Varying a nanobody against a PadR transcription regulator

The target is a transcription regulator PadR N-terminal domain-containing protein from the Terrabacteria group: MARTMSEPTYFILAALLDGPSHGYGVIKLAEQESGGRVRLAVGTLYGALDRLAGAGLVELDREETVQGRPRRYYRITPAGREAVTAEAERMRQAARAVTRRISPRTAQA

The starting nanobody, numbered sequentially along its chain, is: QLQLVESGGGLVQAGGSMRLSCAASRNVGSDIMGWHRQAPGKQRELVAKIFYGHTTYADSVKGRFTISRDNTKNTVYLQMNSLKVEDTAVYYCAASDIEGRKTYWGQGTQVTVSS

This is the structural model for those sequences.
């Protein structure tokens, strides 16, 4: 069986498609776009970002200091874009397997 | 489940080249694929890994070894050039996910570099 990307990983990568973002921005967008299913604690997010950076899917874009605290911005890499795009297509195909079967039962008038 | 089968190992003279192959029992395009090696009496170490277009190499093999893959054949390769006696080891293919939950290993293939 092909291995699937986890839902949190999918939405973390998706949150970075429009440009670099910091951790709070990723958390907010992941929750919004998952319909509330992906709710990331800060520590969980940075653990995931470290793993994704090790896999080459994201990288540090810049780091700045805001009120004495570091703020890290991450960006998605070309490999990351390829990974999330492939997962989106896989999910589209999986969804079609269901919707095509449901459609014949609802086509009668 | 995923089965990994390495091939291509054997005896080679120092300075020579060798290519290892790892055949996977399913599509592994979404897995982190890698090669590790274990010399006698030493710990298993990462040699190279590949995920989509991203590759990583151990410092000891940079410039000499190249990892690549052919997803149409579910196969990962390790091209080893300018081989040294210290490259002698059992080489293992590995597949893991980006979540770090599970790693699959092959049986290993022996590479012996003679001086």
């Amino acid at each position: 069986m092909a291995r699937t990307m986890s839902e949190p990983t999918y939405f973390i990568l998706a949150a970075l498609l429009d440009g670099p973002s910091h951790g709070y921005g990723v958390i907010k967008l992941a929750e919004q776009e998952s319909g509330g299913r992906v709710r990331l604690a800060v520590g969980t997010l940075y653990g995931a970002l470290d793993r994704l950076a090790g896999a080459g899917l994201v990288e540090l874009d810049r780091e700045e200091t805001v009120q004495g605290r570091p703020r890290r911005y991450y960006r998605i890499t070309p490999a990351g874009r390829e990974a999330v795009t492939a997962e989106a297509e896989r999910m589209r195909q999986a969804a079609r397997a269901v919707t095509r079967r449901i459609s014949p039962r609802t086509a009668q008038a | 489940q995923l089965q990994l089968v390495e091939s291509g190992g054997g005896l080679v003279q120092a300075g020579g080249s060798m290519r290892l192959s790892c055949a996977a029992s399913r599509n592994v395009g979404s897995d982190i694929m890698g090669w590790h090696r274990q010399a006698p009496g030493k710990q298993r170490e990462l040699v190279a890994k590949i995920f989509y277009g991203h590759t990583t190499y151990a410092d000891s093999v940079k410039g000499r070894f190249t990892i690549s893959r052919d997803n149409t054949k579910n196969t990962v390769y390790l091209q080893m050039n300018s081989l040294k006696v210290e490259d002698t080891a059992v080489y293992y293919c590995a597949a893991s996910d980006i979540e770090g939950r599970k790693t699959y290993w092959g049986q290993g293939t022996q590479v012996t570099v003679s001086s």

Every structure and binding outcome here is computed rather than measured.

Does R26T+D97L+Y104H in the nanobody favour or disfavour binding to the target?

Prediction: It disfavours binding. In CDR1, R26 lies against target M1 and A2, hydrogen-bonding to the M1 backbone. In CDR3, D97 forms a salt bridge with target R3, which Y104 grazes. Leucine cannot keep that bridge, a possible cost, though the variant has no reliable pose to inspect.

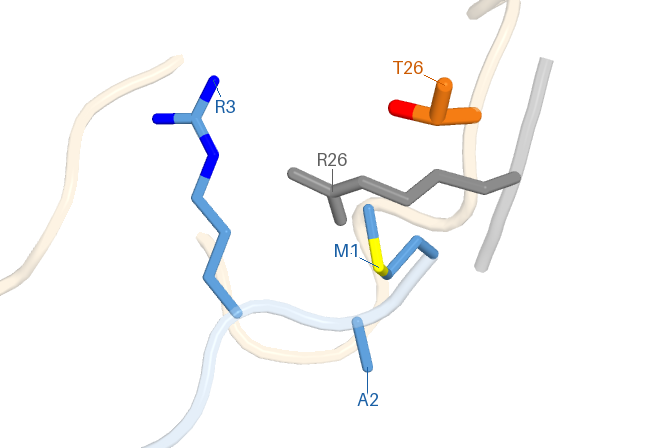
R26T beside target M1, A2 and R3, with the old side chain gray, the new one orange and the target blue. Here and below, any dashes link polar atoms that lie close in one sampled model; the description keeps to bonds found in a majority of the models.

Does K49T+H54T+E99H strengthen or weaken the complex?

Prediction: It weakens it greatly. The binder's K49 hydrogen-bonds to the backbone of target G54, its H54 rests on target G56, and its E99 hydrogen-bonds to target S6 and T9. No dependable pose emerges, but threonine probably lacks lysine's reach, and histidine is a poor imitation of a carboxylate.

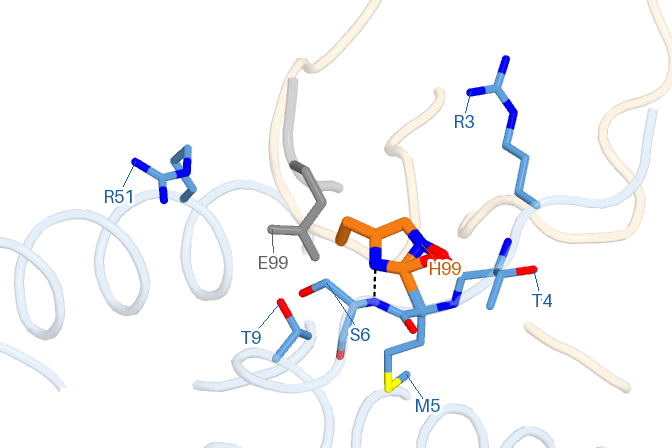
E99H near target S6, T9 and R51.

Is the interaction likely to be reinforced by F51Y+G53L+I98R?

Prediction: No, it is likely to be badly undermined. Binder F51 and I98 both lean on target L57, while G53 skims target A79 and E82. The variant cannot be placed with confidence. A charged arginine beside a greasy leucine is one suspect, and crowding at binder position 53 is another.

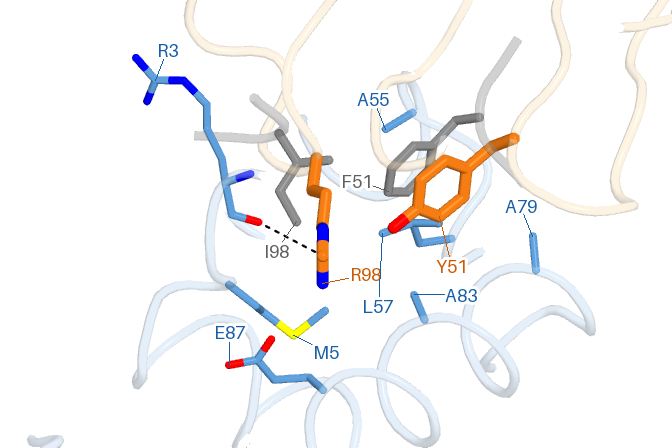
I98R and F51Y around target M5, A55, L57 and A83.

How does binding shift, if at all, with R26I+E99Y+Y104F?

Prediction: It shifts downward. The substitutions replace the arginine lying on target M1 and A2 and the glutamate bonded to target S6 and T9. A bulky ring may suit those small hydroxyl side chains poorly, although the new pose is too uncertain to tell.

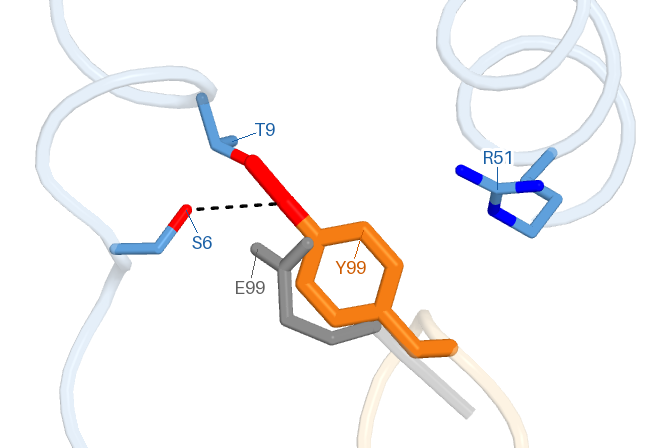
E99Y with target S6, T9 and R51.

Is binding favoured or disfavoured by D31Y+G53S+I98V?

Prediction: Neither. S53 gains hydrogen bonds to target E82, V98 keeps the contact with target L57, and Y31 stays marginal. Elsewhere, binder Y52 loses its packing against target A79, and D97 its packing against target R3, perhaps offsetting the gain. The starting design remains the incumbent, the best so far.

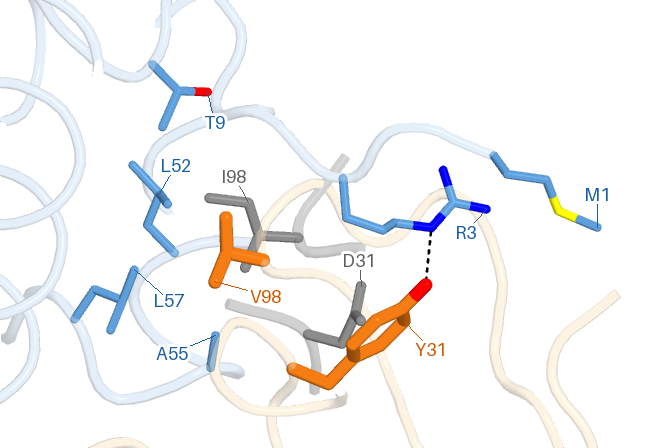
I98V and D31Y with target M1, R3, L52 and L57.

Is the complex stronger or weaker with S30T+D31Y+H54G?

Prediction: Neither. Binder positions 30 and 31 give up faint contacts with target R3, position 54 no longer rests on target G56, and I98 slips off target L57. The histidine ring appears dispensable, at least in this combination.

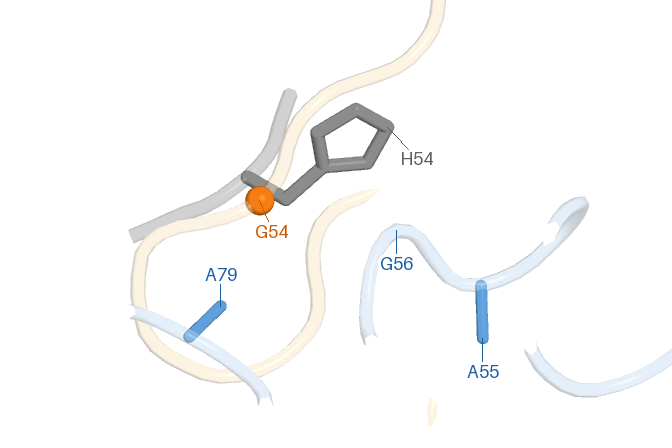
H54G beside target A55, G56 and A79.

Is S30T alone likely to reinforce the interaction?

Prediction: No, it is likely left as is. Serine and threonine both just brush target R3, so the extra methyl group seems to find little to do. Binder H54 picks up target A79, while D97 loses its packing against target R3.

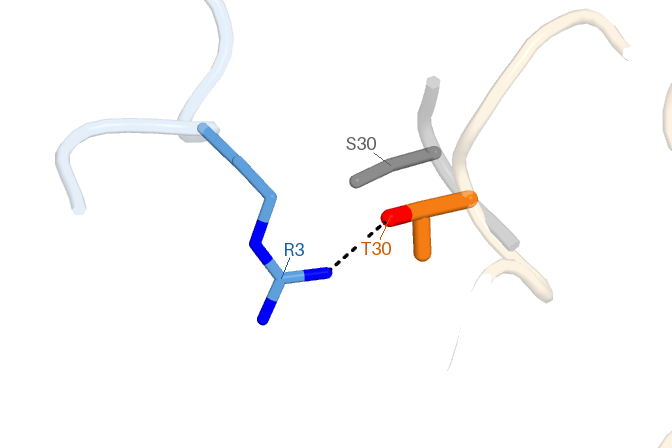
S30T next to target R3.

Which way, if any, does binding move with N27G+D31R+E99N?

Prediction: It moves downward. Binder N27 has no lasting target contact, but D31R puts a positive charge near target R3, and E99N removes the charge from the partner of target S6 and T9. Either could matter, and there is no trustworthy pose to help decide.

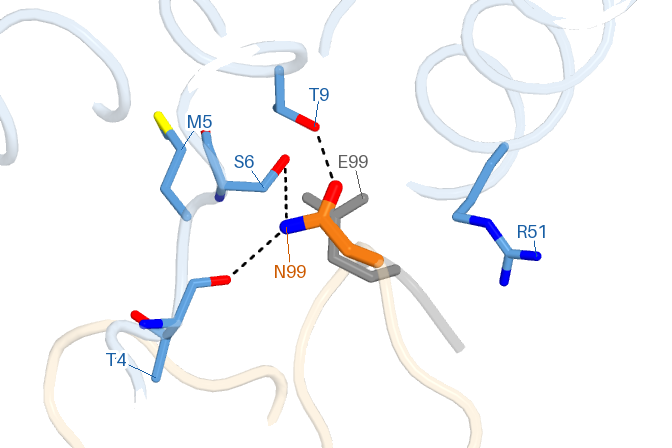
E99N among target M5, S6, T9 and R51.

Does D31Y+E99D+K102S favour or disfavour binding?

Prediction: It favours binding. D99 keeps the hydrogen bonds to target S6 and T9 and adds one to the S6 backbone. Y31 only grazes the target's first three residues, and S102 makes no steady contact. The shorter acid plausibly fits better, though removing a lysine near target R3 may also help. All three substitutions pass into the new incumbent.

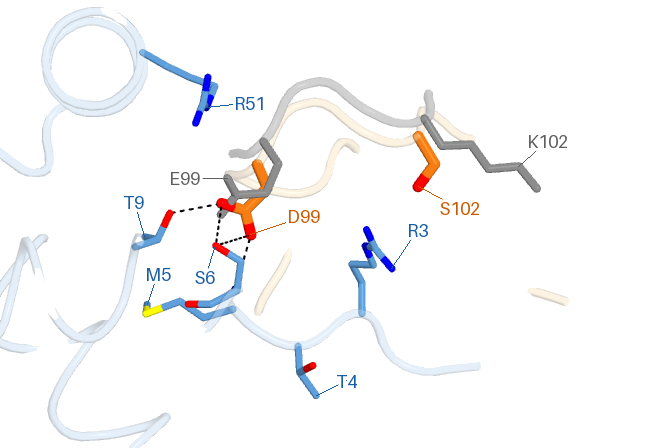
E99D and K102S with target R3, S6, T9 and R51.

Does I98V strengthen or weaken this new complex?

Prediction: It does neither. Valine still meets target L57 and also touches target M5, while the backbone hydrogen bond to target R51 passes from binder residue 98 to 99. Either branched hydrophobic residue seems to serve, and the incumbent keeps isoleucine.

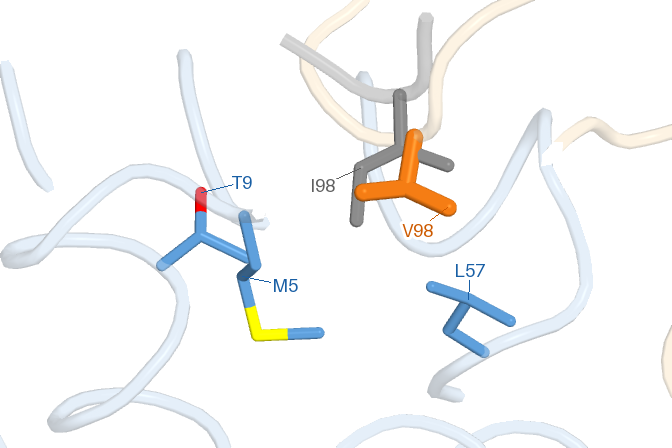
I98V with target M5, T9 and L57.

Is the interaction likely to be reinforced by Y31M+K49T+H54M?

Prediction: No, it is likely to be severely undermined. The lysine that bonds to the backbone of target G54 is gone, a long methionine replaces the histidine on target G56, and no convincing pose remains. Both variants carrying K49T fare very poorly, which implicates that substitution without isolating it.

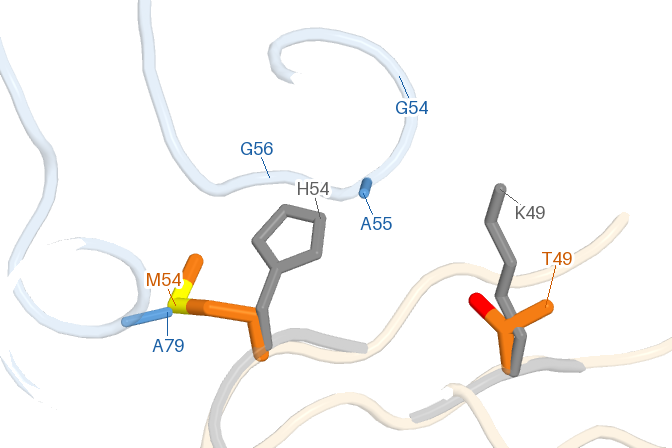
H54M and K49T, laid onto the earlier design's pose, near target G54, A55, G56 and A79.

How does binding shift, if at all, with R101Y?

Prediction: It shifts sharply downward. Binder R101 lies against target R3, so removing one of two neighbouring positive charges might look helpful. Yet this single substitution leaves no reliable pose. Arginines can stack on one another, but the contacts do not explain so large a loss.

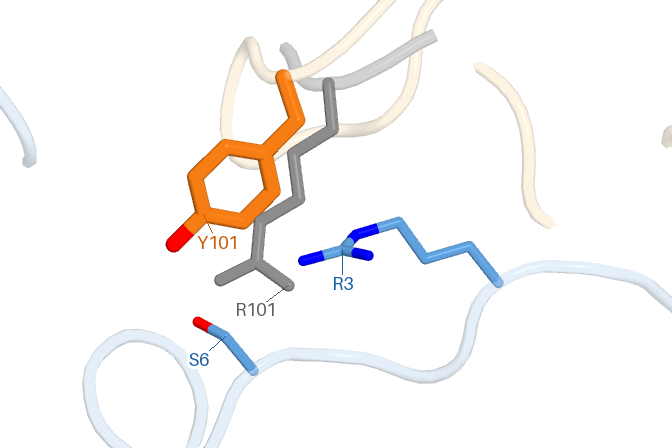
R101Y beside target R3 and S6.

Is binding favoured or disfavoured by Y52R?

Prediction: It is strongly disfavoured. In CDR2, Y52 covers A79, E82 and A83 on a target helix. Arginine could in principle pair with that glutamate, but the variant finds no convincing placement. The alanine-rich surface probably prefers a broad ring to a flexible, charged chain.

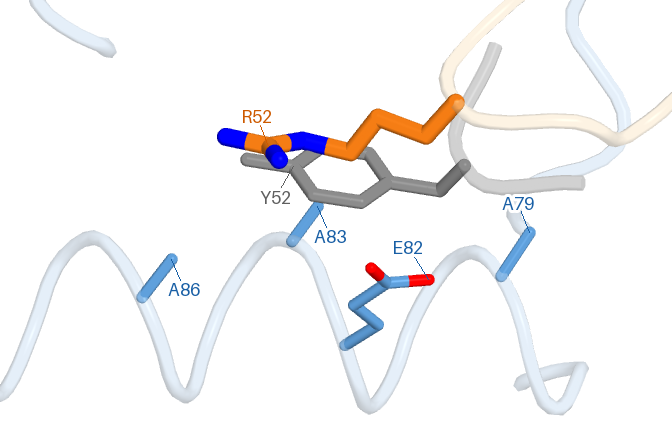
Y52R facing target A79, E82, A83 and A86.

Does H54A strengthen or weaken the complex?

Prediction: It strengthens it. Alanine sits on target G56 as histidine does, and no contact is gained, while binder R26 loses its packing with target M1. The contacts leave the improvement unexplained, though a methyl group may fit this target loop more easily than a ring. A54 joins the incumbent.

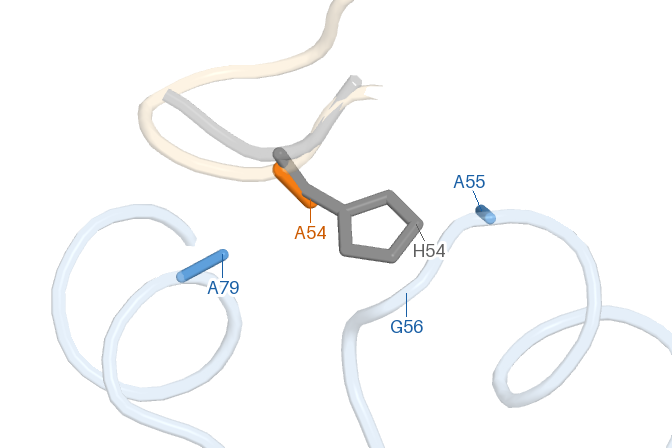
H54A near target A55, G56 and A79.

Is Y52F+D97P+S102T likely to reinforce the interaction?

Prediction: No, it is likely to undermine it heavily. Binder Y52 now spans target A79, E82, A83 and A86, while D97 lies against target R3 and S102 skims it. Phenylalanine drops a hydroxyl and proline may distort CDR3, but the pose is uncertain and their effects cannot be separated.

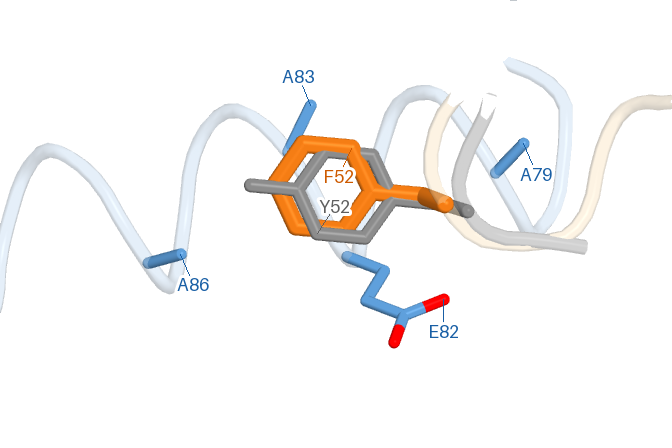
Y52F with target A79, E82, A83 and A86.

Does binding shift when S30T is made in this incumbent?

Prediction: It doesn't shift. S30 has no steady partner, and threonine only just reaches target A2. The position again behaves like the rim of the interface, and serine stays.

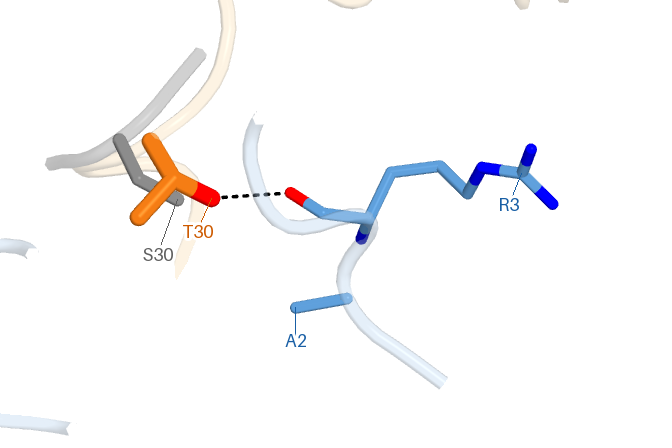
S30T near target A2 and R3.

Does F51H+G53S+I98V favour or disfavour binding?

Prediction: It favours binding. H51 keeps a ring against target L57 and adds a hydrogen bond to the backbone of target A55. S53 bonds to target E82 and the A79 backbone, where glycine offers only a backbone bond to E82. V98 retains target L57 but gives up M5, L52 and R51, and binder I32 settles onto target A55.

Since I98V alone is neutral in an earlier design, the new CDR2 hydrogen bonds are a plausible explanation, though no substitution is isolated here. All three are carried forward.

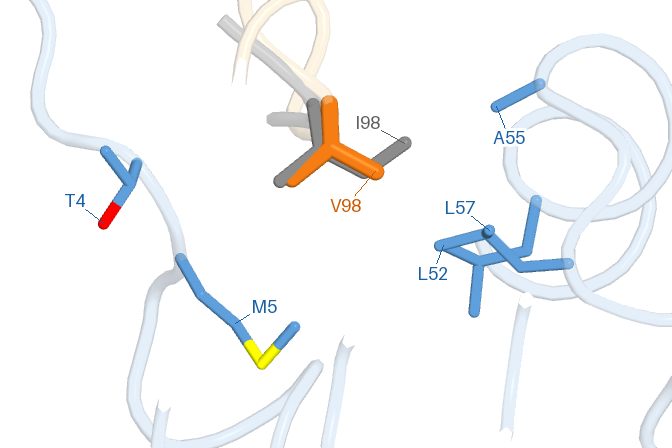
I98V among target M5, L52, A55 and L57.

Is the complex stronger or weaker with S30F+D97Y+S102A?

Prediction: Much weaker. Both new rings press against target R3, but binder Y52 loses target A86 and V98 trades target L57 for A55. Added bulk at the target's N-terminal loop may pull the binder away from more valuable hydrophobic contacts.

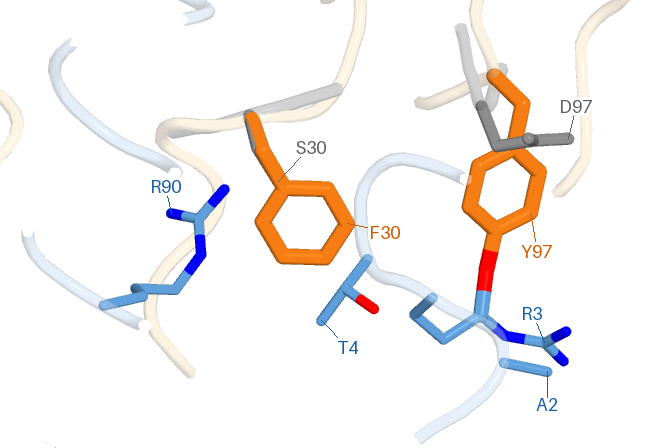
D97Y and S30F around target A2, R3, T4 and R90.

Is the interaction likely to be reinforced by G29V+H51Y+R101K?

Prediction: No, it is likely left as is. Y51 lacks histidine's bond to target A55 but covers target L57 and A83. Neither V29 nor K101 holds a steady contact. Binder S30 and Y31 gain target T4, while I32 and V98 lose target A55 and L57 respectively. The changes seem to balance, and the incumbent stands.

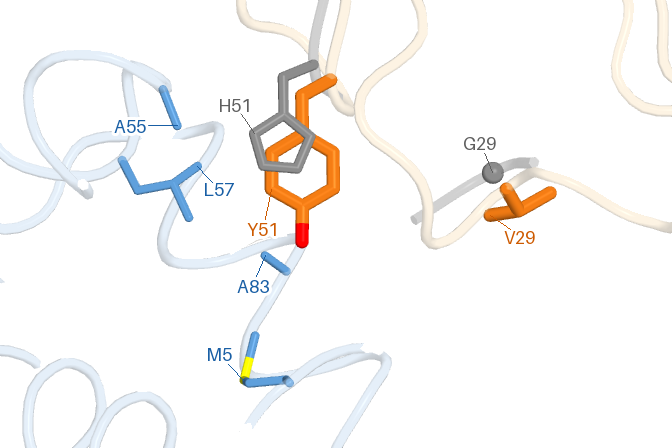
H51Y and G29V with target M5, A55, L57 and A83.

The best design overall carries D31Y+F51H+G53S+H54A+I98V+E99D+K102S. Its interface is modelled with confidence, and it is predicted to bind far better than the starting nanobody: QLQLVESGGGLVQAGGSMRLSCAASRNVGSYIMGWHRQAPGKQRELVAKIHYSATTYADSVKGRFTISRDNTKNTVYLQMNSLKVEDTAVYYCAASDVDGRSTYWGQGTQVTVSS

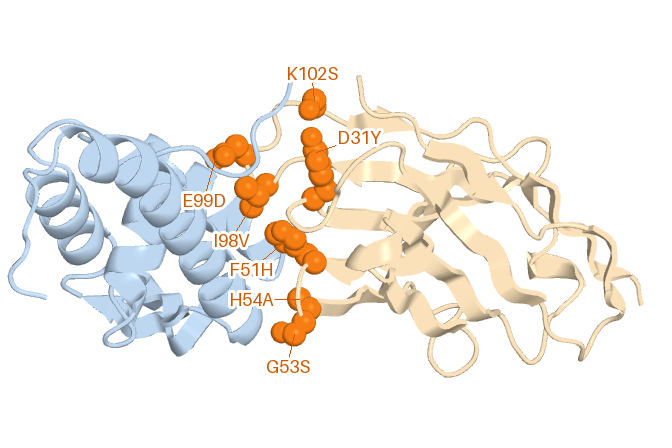
The whole final complex, with the target pale blue, the binder pale orange and the side chains that differ from the start as orange spheres.

The predictions favour an interface carried by CDR2 and CDR3. In CDR2, that means a ring at 51 against target L57, tyrosine at 52 across the target helix from A79 to A86, and small residues next: serine at 53 to bond with target A79 and E82, and alanine at 54 against target G56. Lysine at 49 reaches the backbone of target G54, and I32 in CDR1 adds a contact with target A55. In CDR3, they favour valine or isoleucine at 98 for target L57, an acid at 99 for target S6 and T9, probably best as aspartate, and apparently a positive residue at 101.

They argue most directly against arginine at binder position 52 and tyrosine at 101. Combined substitutions also caution against shortening K49, giving up the acids at 97 and 99, or crowding target R3 with aromatic rings.